The target is dCTP deaminase, an enzyme that converts dCTP to dUTP. Its binding site consists of largely nonpolar strands, flanked by proline-containing loops and a short, charged helical segment.

Target sequence: MGLKSDKWIREQSIENQMIEPFCEENIGKGVVSYGLSSYGYDIRVGCEFKIFTNIGGTVVDPKNFDEKNVVDFIGDICIVPPNSFALARTVEYFKMPHDVLAICLGKSTYARCGIIVNVTPFEPGFNGHITIEISNTTPLPAKIYANEGIAQVLFLQGDEPCETSYADKKGKYQDQEGITLPRILK

Starting 70-residue minibinder: DELEKRAKKVIEEIKDEYPDAELEAQIAKGKDGKYLALVVAPGKPGEWISLSLLEEDEKKFIKLLKEFLN

Here is the predicted structure of the unmutated complex.
Amino acid sequence: MGLKSDKWIREQSIENQMIEPFCEENIGKGVVSYGLSSYGYDIRVGCEFKIFTNIGGTVVDPKNFDEKNVVDFIGDICIVPPNSFALARTVEYFKMPHDVLAICLGKSTYARCGIIVNVTPFEPGFNGHITIEISNTTPLPAKIYANEGIAQVLFLQGDEPCETSYADKKGKYQDQEGITLPRILK
Amino acid sequence: DELEKRAKKVIEEIKDEYPDAELEAQIAKGKDGKYLALVVAPGKPGEWISLSLLEEDEKKFIKLLKEFLN
Repeated sequence: MGLKSDKWIREQSIENQMIEPFCEENIGKGVVSYGLSSYGYDIRVGCEFKIFTNIGGTVVDPKNFDEKNVVDFIGDICIVPPNSFALARTVEYFKMPHDVLAICLGKSTYARCGIIVNVTPFEPGFNGHITIEISNTTPLPAKIYANEGIAQVLFLQGDEPCETSYADKKGKYQDQEGITLPRILK
Repeated sequence: DELEKRAKKVIEEIKDEYPDAELEAQIAKGKDGKYLALVVAPGKPGEWISLSLLEEDEKKFIKLLKEFLN
């Protein structure tokens, strides 16, 4: 079917709680904008952040992730240090249809400041909050505003049902409520 | 919590002493449950420090913070 419009996103969110909480308007005065747009949805970053400090570590190893390097911050404005990385999560909880894949793209407001939000997919059948991966590529501190827009989500409906869904595979991040550090399935 | 409040007060006093540095700090919690201050200043591009918030270390906290700003 292809890229879904505001009508479809609204219907899925009202009828099936695809996005909860759902903001039917696009709110932009005095904030990084969030809410429904023509062909996507602008999601908000929550107030919980995991900042990678590297103080107690020597190497970042995705197969043996050392949590000593990570500190928790809760607040309305998170300062990501120069040349540093943080994880956050969305305000919104998603319940993805079994035939829809979504793509999360960082908002240009942040990207134009040198603050990069990773592009990540949401698999069909995924339920949970989305982990937001934030890189400050600048030599200056970067402000991240909690409860304001952080990324845009695009929804792509598949032509036919997949044979194995994210839930069927017992995906690593299914039903996540908080920020989840890297996982390797054994 | 009391250490966090005291650290914030100390940071505000140092901000008043070094207004041109435009120091920013945020209090974060490490995996061991101890609090740290993550300190940045726009006048020191690419630099930042992490400082422990232990009561017996308050004089050391202030010293290290001032050394970062100088």

The binder meets this site mainly through three β-strands, and every edit below is to the binder. All structures and outcomes reflect how a prediction model sees the interface, and none comes from an experiment.

## Round 1: positions 28 and 30

The first edits are p.Ala28His/p.Gly30Glu, both in strand 1. Ala28 rests against target Val71, while Gly30 only grazes target Val70 and Val71. The pair is disfavored by the calculation, and the starting design remains the running best. The variant has no reliable placement on the target. Two larger, polar side chains may be hard to fit beside these valines, although their effects cannot be separated.

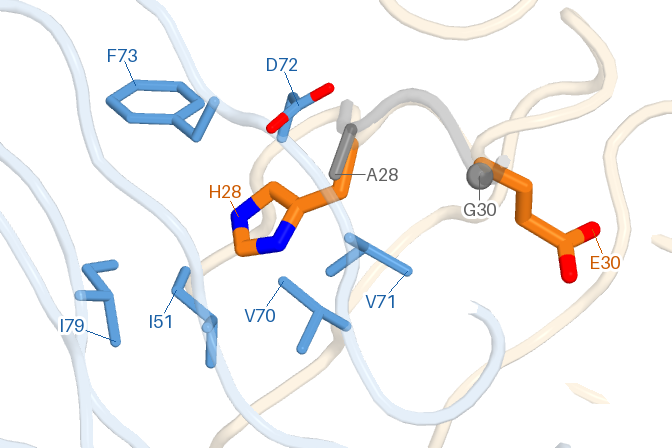
The p.Ala28His/p.Gly30Glu edits near target Val70, Val71 and Phe73, with old side chains in gray, new ones in orange and target residues in blue. Each close-up shows one of several predicted models, with close polar atoms joined by dashes; the description keeps to bonds found in a majority of the models.

## Round 2: positions 26 and 31

This round combines p.Gln26Lys/p.Lys31Ser. Gln26, in strand 1, lies against target Phe73 and Ile79 and hydrogen-bonds to the Ile79 backbone; Lys31, in a loop, forms a salt bridge with target Glu67. Predicted affinity decreases sharply, and both edits are dropped. The binding mode becomes uncertain. A charge placed among nonpolar residues could be responsible, as could the missing salt bridge.

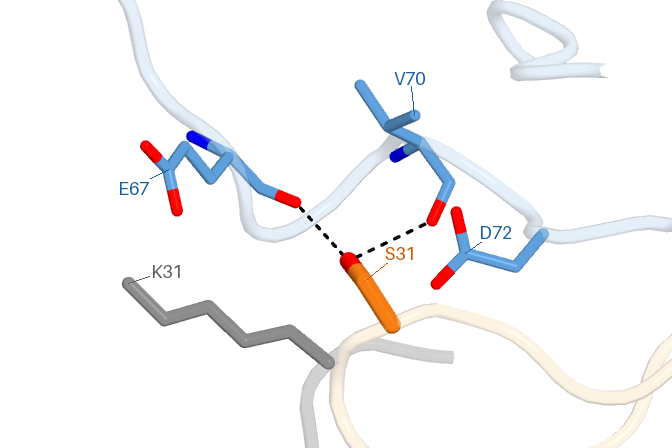
The p.Lys31Ser edit with target Glu67, Val70 and Asp72.

## Round 3: position 26

With p.Gln26Met, a flexible nonpolar side chain replaces the glutamine that contacts target Phe73 and Ile79. Computed binding stays about level, so Gln26 remains. Met26 touches target Ile51, Phe73, Cys78 and Ile79 but makes no hydrogen bond. The broader hydrophobic contact plausibly offsets the lost polar one.

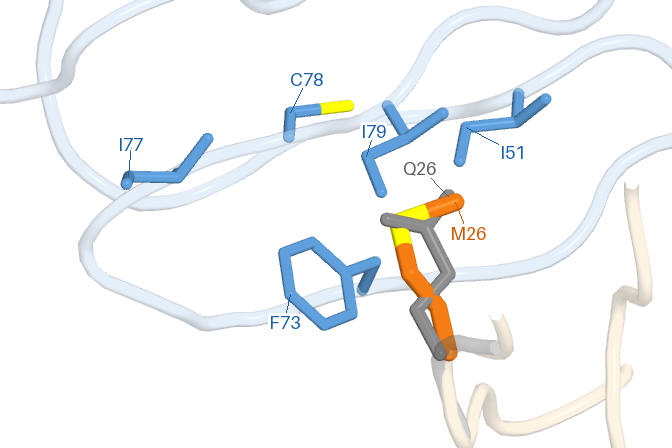
The p.Gln26Met edit among target Ile51, Phe73, Cys78 and Ile79.

## Round 4: position 24

The edit p.Glu24Asp shortens a strand 1 residue that has no consistent contact with the target. The predicted effect is neutral, and the running best stands. Asp24 touches target Ile79. Elsewhere, binder Leu38 trades target Ile51 for Ile79 and Pro81, binder Trp48 trades target Pro82 for Ile51, and binder Gly46 loses its backbone hydrogen bond to target Pro139. These shifts appear to cancel out.

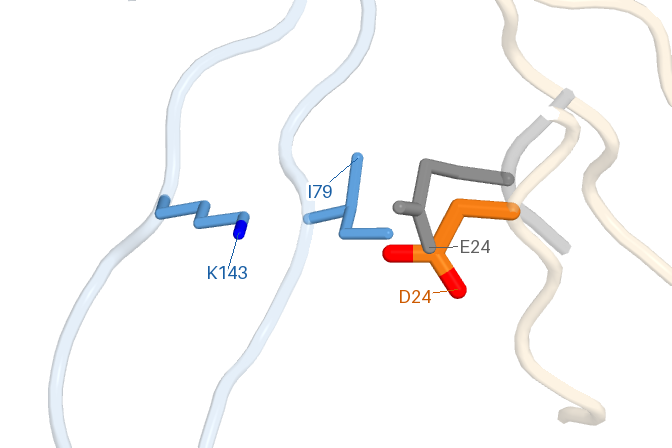
The p.Glu24Asp edit with target Ile79 and Lys143.

## Round 5: positions 28 and 58

Next comes p.Ala28Phe/p.Glu58Ile. Ala28 contacts target Val71, whereas Glu58 sits in a helix and makes no lasting target contact. The calculation strongly disfavors the pair, which is discarded. No dependable complex emerges. A phenyl ring may crowd the space beside target Val71, though the helix edit could also disturb the binder itself.

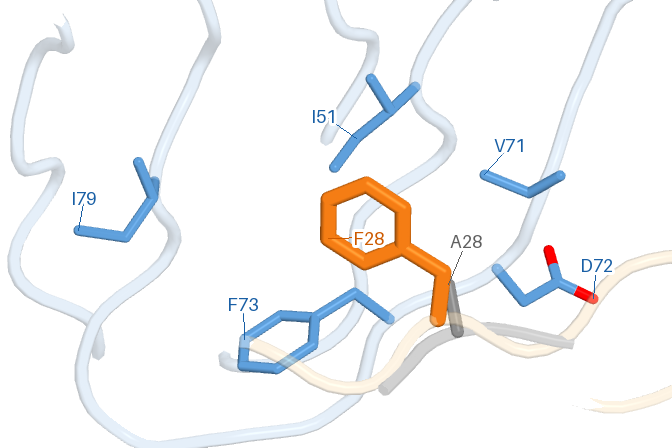
The p.Ala28Phe edit near target Ile51, Val71 and Phe73.

## Round 6: positions 28 and 36

In p.Ala28Leu/p.Leu36Ser, both original residues face target Val71: Ala28 directly, and Leu36 only marginally, from strand 2. Computed binding goes down steeply, leaving the starting design in place. The model cannot position this variant with confidence. Every larger residue tried at position 28 accompanies a loss, suggesting limited room, but each comes with a second edit. Here, serine also removes nonpolar surface from strand 2.

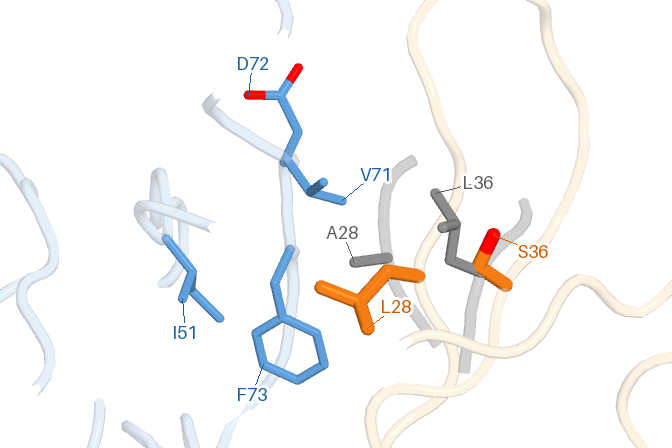
The p.Ala28Leu/p.Leu36Ser edits near target Ile51, Val71 and Phe73.

## Round 7: positions 27 and 50

The edits p.Ile27Tyr/p.Ser50Leu enlarge two peripheral residues. Ile27, in strand 1, brushes target Phe73, and Ser50, in strand 3, brushes target Ile55. The predicted effect is negative, and neither is kept. The binder's placement is unresolved, and such faint original contacts do not explain the loss.

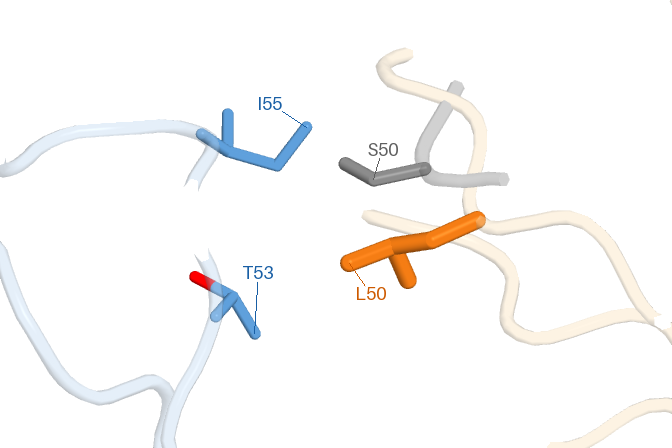
The p.Ser50Leu edit with target Thr53 and Ile55.

## Round 8: position 26

The single edit p.Gln26Arg replaces the amide that lies by target Phe73 and bonds to the target's Ile79 backbone. Predicted affinity decreases greatly, so glutamine stays. No trustworthy arrangement is found. Since this nonpolar patch accepts both glutamine and methionine, the likely difficulty is burying arginine's bulky, charged end.

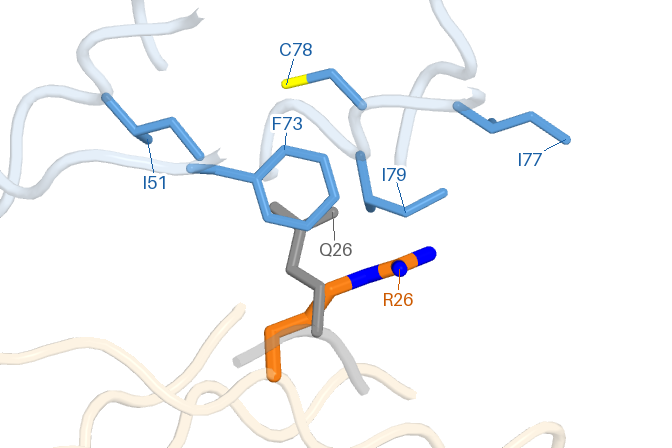
The p.Gln26Arg edit among target Ile51, Phe73, Cys78 and Ile79.

## Round 9: position 38

In strand 2, p.Leu38Tyr puts an aromatic ring in place of a leucine that contacts target Ile51. The edit is favored by the calculation and gives a new running best. Tyr38 lies against target Ile79 and Pro81. Binder Trp48 leaves target Pro81 and Pro82 and gains Val71, while the backbone hydrogen bond from binder Gly46 to target Pro139 disappears. Aromatic rings stack well on proline, which, together with the resettled tryptophan, may account for the gain.

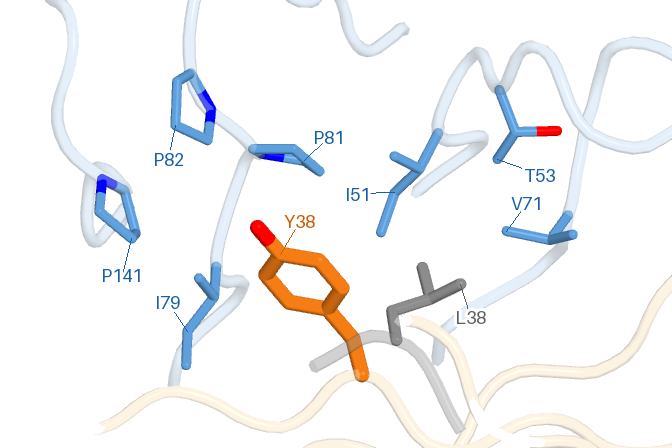
The p.Leu38Tyr edit with target Ile51, Ile79, Pro81 and Pro82.

## Round 10: positions 29 and 38

The Tyr38 design now receives p.Lys29Met/p.Tyr38Leu. Lys29, in strand 1, forms a backbone-to-backbone hydrogen bond with target Asp72, and Tyr38 covers target Ile79 and Pro81. The predicted effect is strongly negative, and both edits are set aside. The complex is no longer well defined. Reverting to leucine presumably gives up the previous gain, but the starting design has a defined interface with Leu38, so Met29 probably contributes too. A backbone bond does not explain this, although lysine's charge may suit the acidic target Asp72.

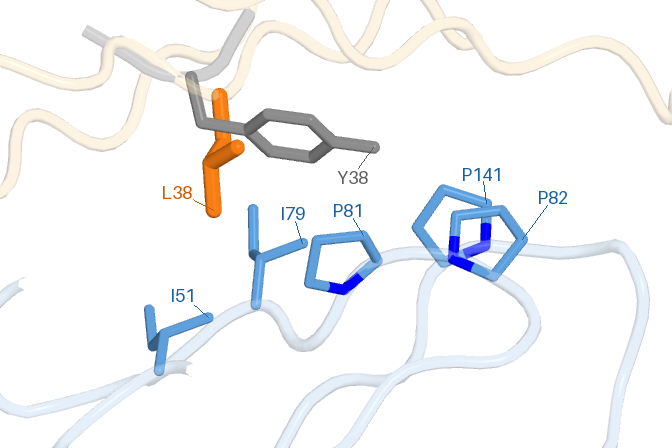
The p.Tyr38Leu edit with target Ile51, Ile79 and Pro81.

## Round 11: position 26

Here p.Gln26Lys is made alone, at the glutamine that meets target Phe73 and Ile79. Computed binding goes down by a wide margin, and the running best is unchanged. The variant cannot be placed reliably. As with arginine, a positive charge seems poorly tolerated in this patch, and it may be enough to explain round 2.

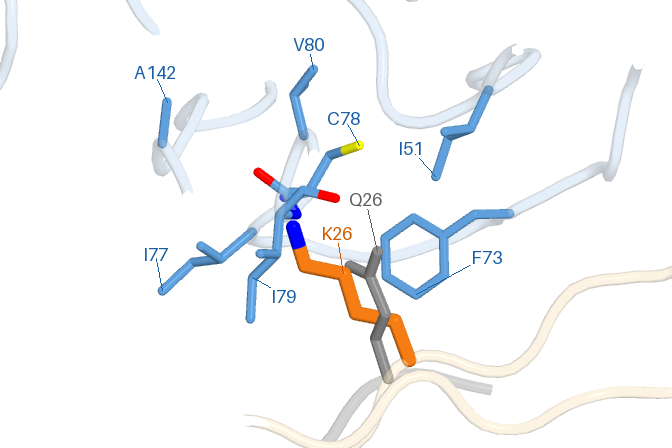
The p.Gln26Lys variant laid onto the earlier design's pose, near target Ile51, Phe73 and Ile79.

## Round 12: position 38

The edit p.Tyr38Trp enlarges the ring that rests on target Ile79 and Pro81. Predicted affinity decreases, so Tyr38 is retained. Trp38 keeps both contacts and also reaches target Pro82 and Pro141. The wider footprint does not explain the decline; perhaps the indole fits less comfortably than tyrosine's smaller ring.

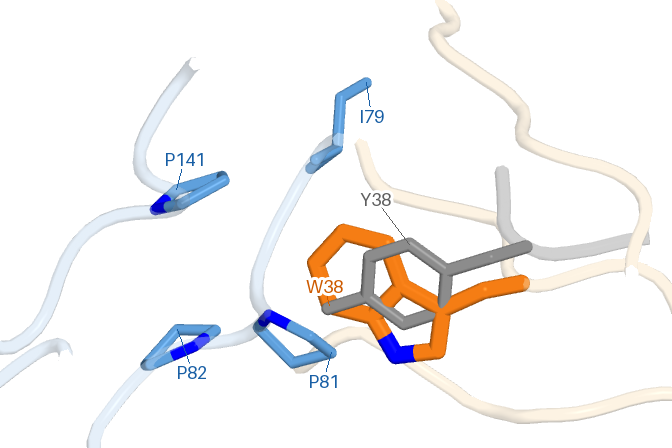
The p.Tyr38Trp edit with target Ile79, Pro81, Pro82 and Pro141.

## Round 13: positions 26 and 36

This round pairs p.Gln26Met/p.Leu36Trp. Gln26 still contacts target Phe73 and Ile79, including the backbone hydrogen bond, and Leu36 now touches target Ile55. Computed binding goes up, and both edits join Tyr38 in the running best. Met26 exchanges the hydrogen bond for added contact with target Ile51 and Cys78, Trp36 lies on target Ile55, and binder Val40 picks up target Ile79. Fuller hydrophobic coverage is a plausible cause. Methionine alone is neutral in round 3, but that design lacks Tyr38, so neither edit can take sole credit.

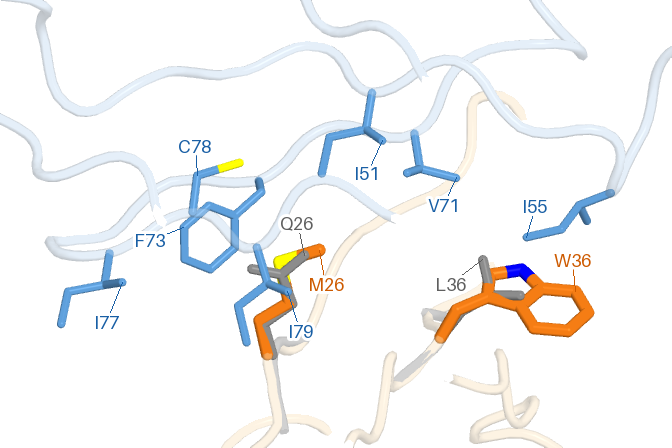
The p.Gln26Met/p.Leu36Trp edits with target Ile51, Ile55, Phe73, Cys78 and Ile79.

## Round 14: position 48

In strand 3, p.Trp48Asn substitutes a small amide for the indole spanning target Thr53, Ile55 and Val71. The edit is heavily disfavored by the calculation, and Trp48 stays. The model settles on no clear binding mode. Asparagine is probably too short and polar to cover this surface.

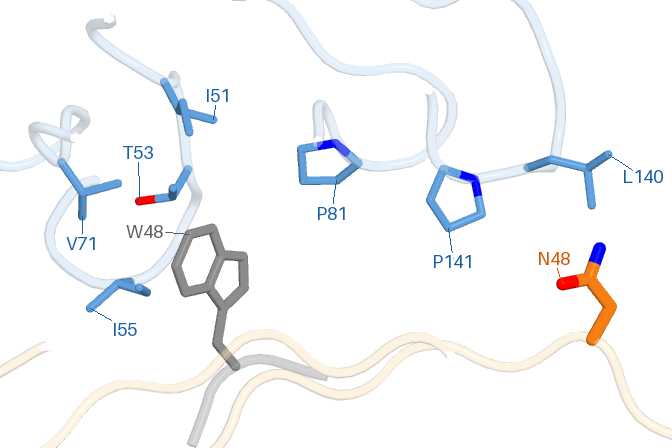
The p.Trp48Asn variant laid onto the earlier design's pose, near target Thr53, Ile55 and Val71.

## Round 15: position 24

The edit p.Glu24Asp returns in a design where Glu24 forms a salt bridge with target Lys143. Predicted affinity is essentially unchanged, and glutamate is kept. Asp24 makes the same salt bridge, likely because the flexible target lysine can reach either acid.

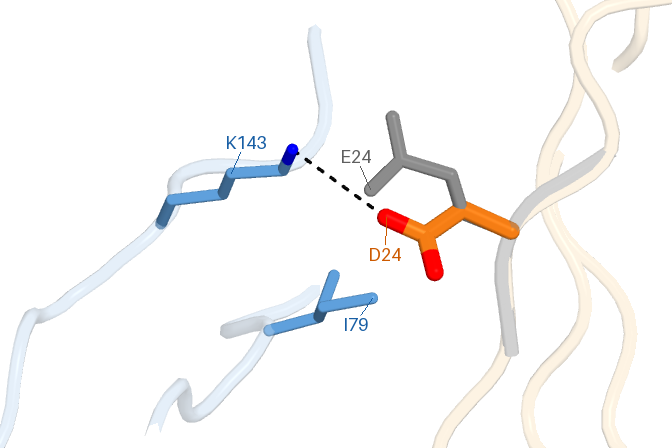
The p.Glu24Asp edit beside target Ile79 and Lys143.

## Round 16: position 31

On its own, p.Lys31Ser shortens the loop residue that lies against target Glu67 and pairs with its charge. The predicted effect is positive, and the edit is carried forward. Ser31 still touches target Glu67, without the salt bridge, so the contacts do not explain the gain. Exposed ion pairs often contribute little, and serine may simply suit the loop better.

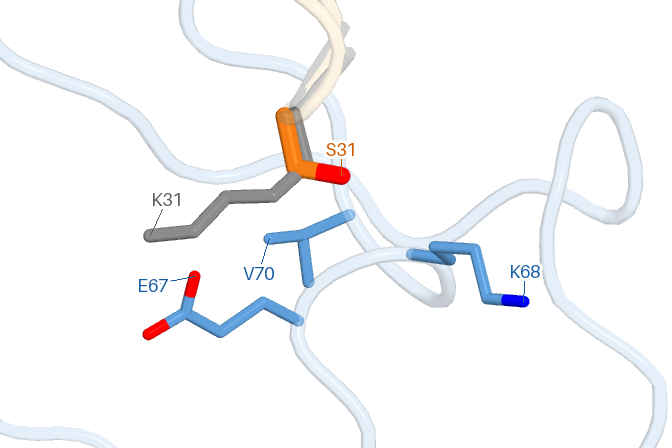
The p.Lys31Ser edit with target Glu67, Lys68 and Val70.

## The resulting design

The best design overall carries p.Gln26Met/p.Lys31Ser/p.Leu36Trp/p.Leu38Tyr. It is strongly favored over the starting design by the calculation, and its interface is predicted with confidence.

Final sequence: DELEKRAKKVIEEIKDEYPDAELEAMIAKGSDGKYWAYVVAPGKPGEWISLSLLEEDEKKFIKLLKEFLN

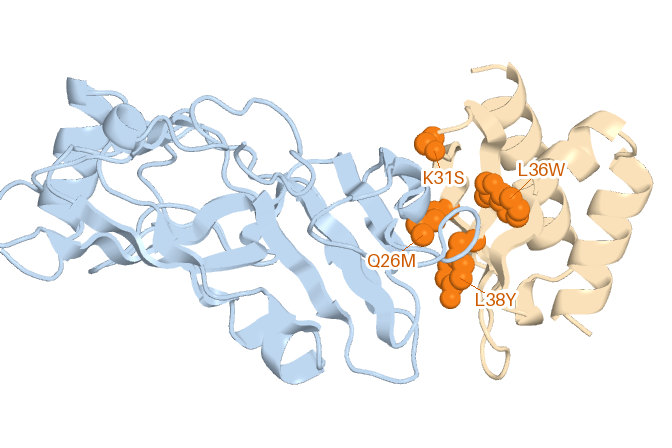
The whole final complex, with the target in pale blue, the binder in pale orange and side chains that differ from the start as orange spheres.

## What the target wants from a binder

The predictions favor a hydrophobic sheet face held alongside the target by a backbone hydrogen bond from binder Lys29 to target Asp72. Binder position 48 appears to need a large nonpolar side chain, here tryptophan, over target Thr53, Ile55 and Val71. At position 38, tyrosine on target Ile79 and Pro81 is preferred to leucine or tryptophan. Position 26 takes an uncharged residue, glutamine or methionine, against target Phe73 and Ile79, and Met26 is favored together with Trp36 on target Ile55. Binder Val40 extends the nonpolar face to target Pro141.

At the edges, either acid at binder position 24 pairs with target Lys143, and serine at position 31 is preferred to a lysine bridging to target Glu67. The predictions argue most clearly against a positive charge at position 26 and a small polar residue at position 48. On weaker evidence from paired edits, they also favor keeping Lys29 and leaving Ala28 small where it meets target Val71 and Phe73.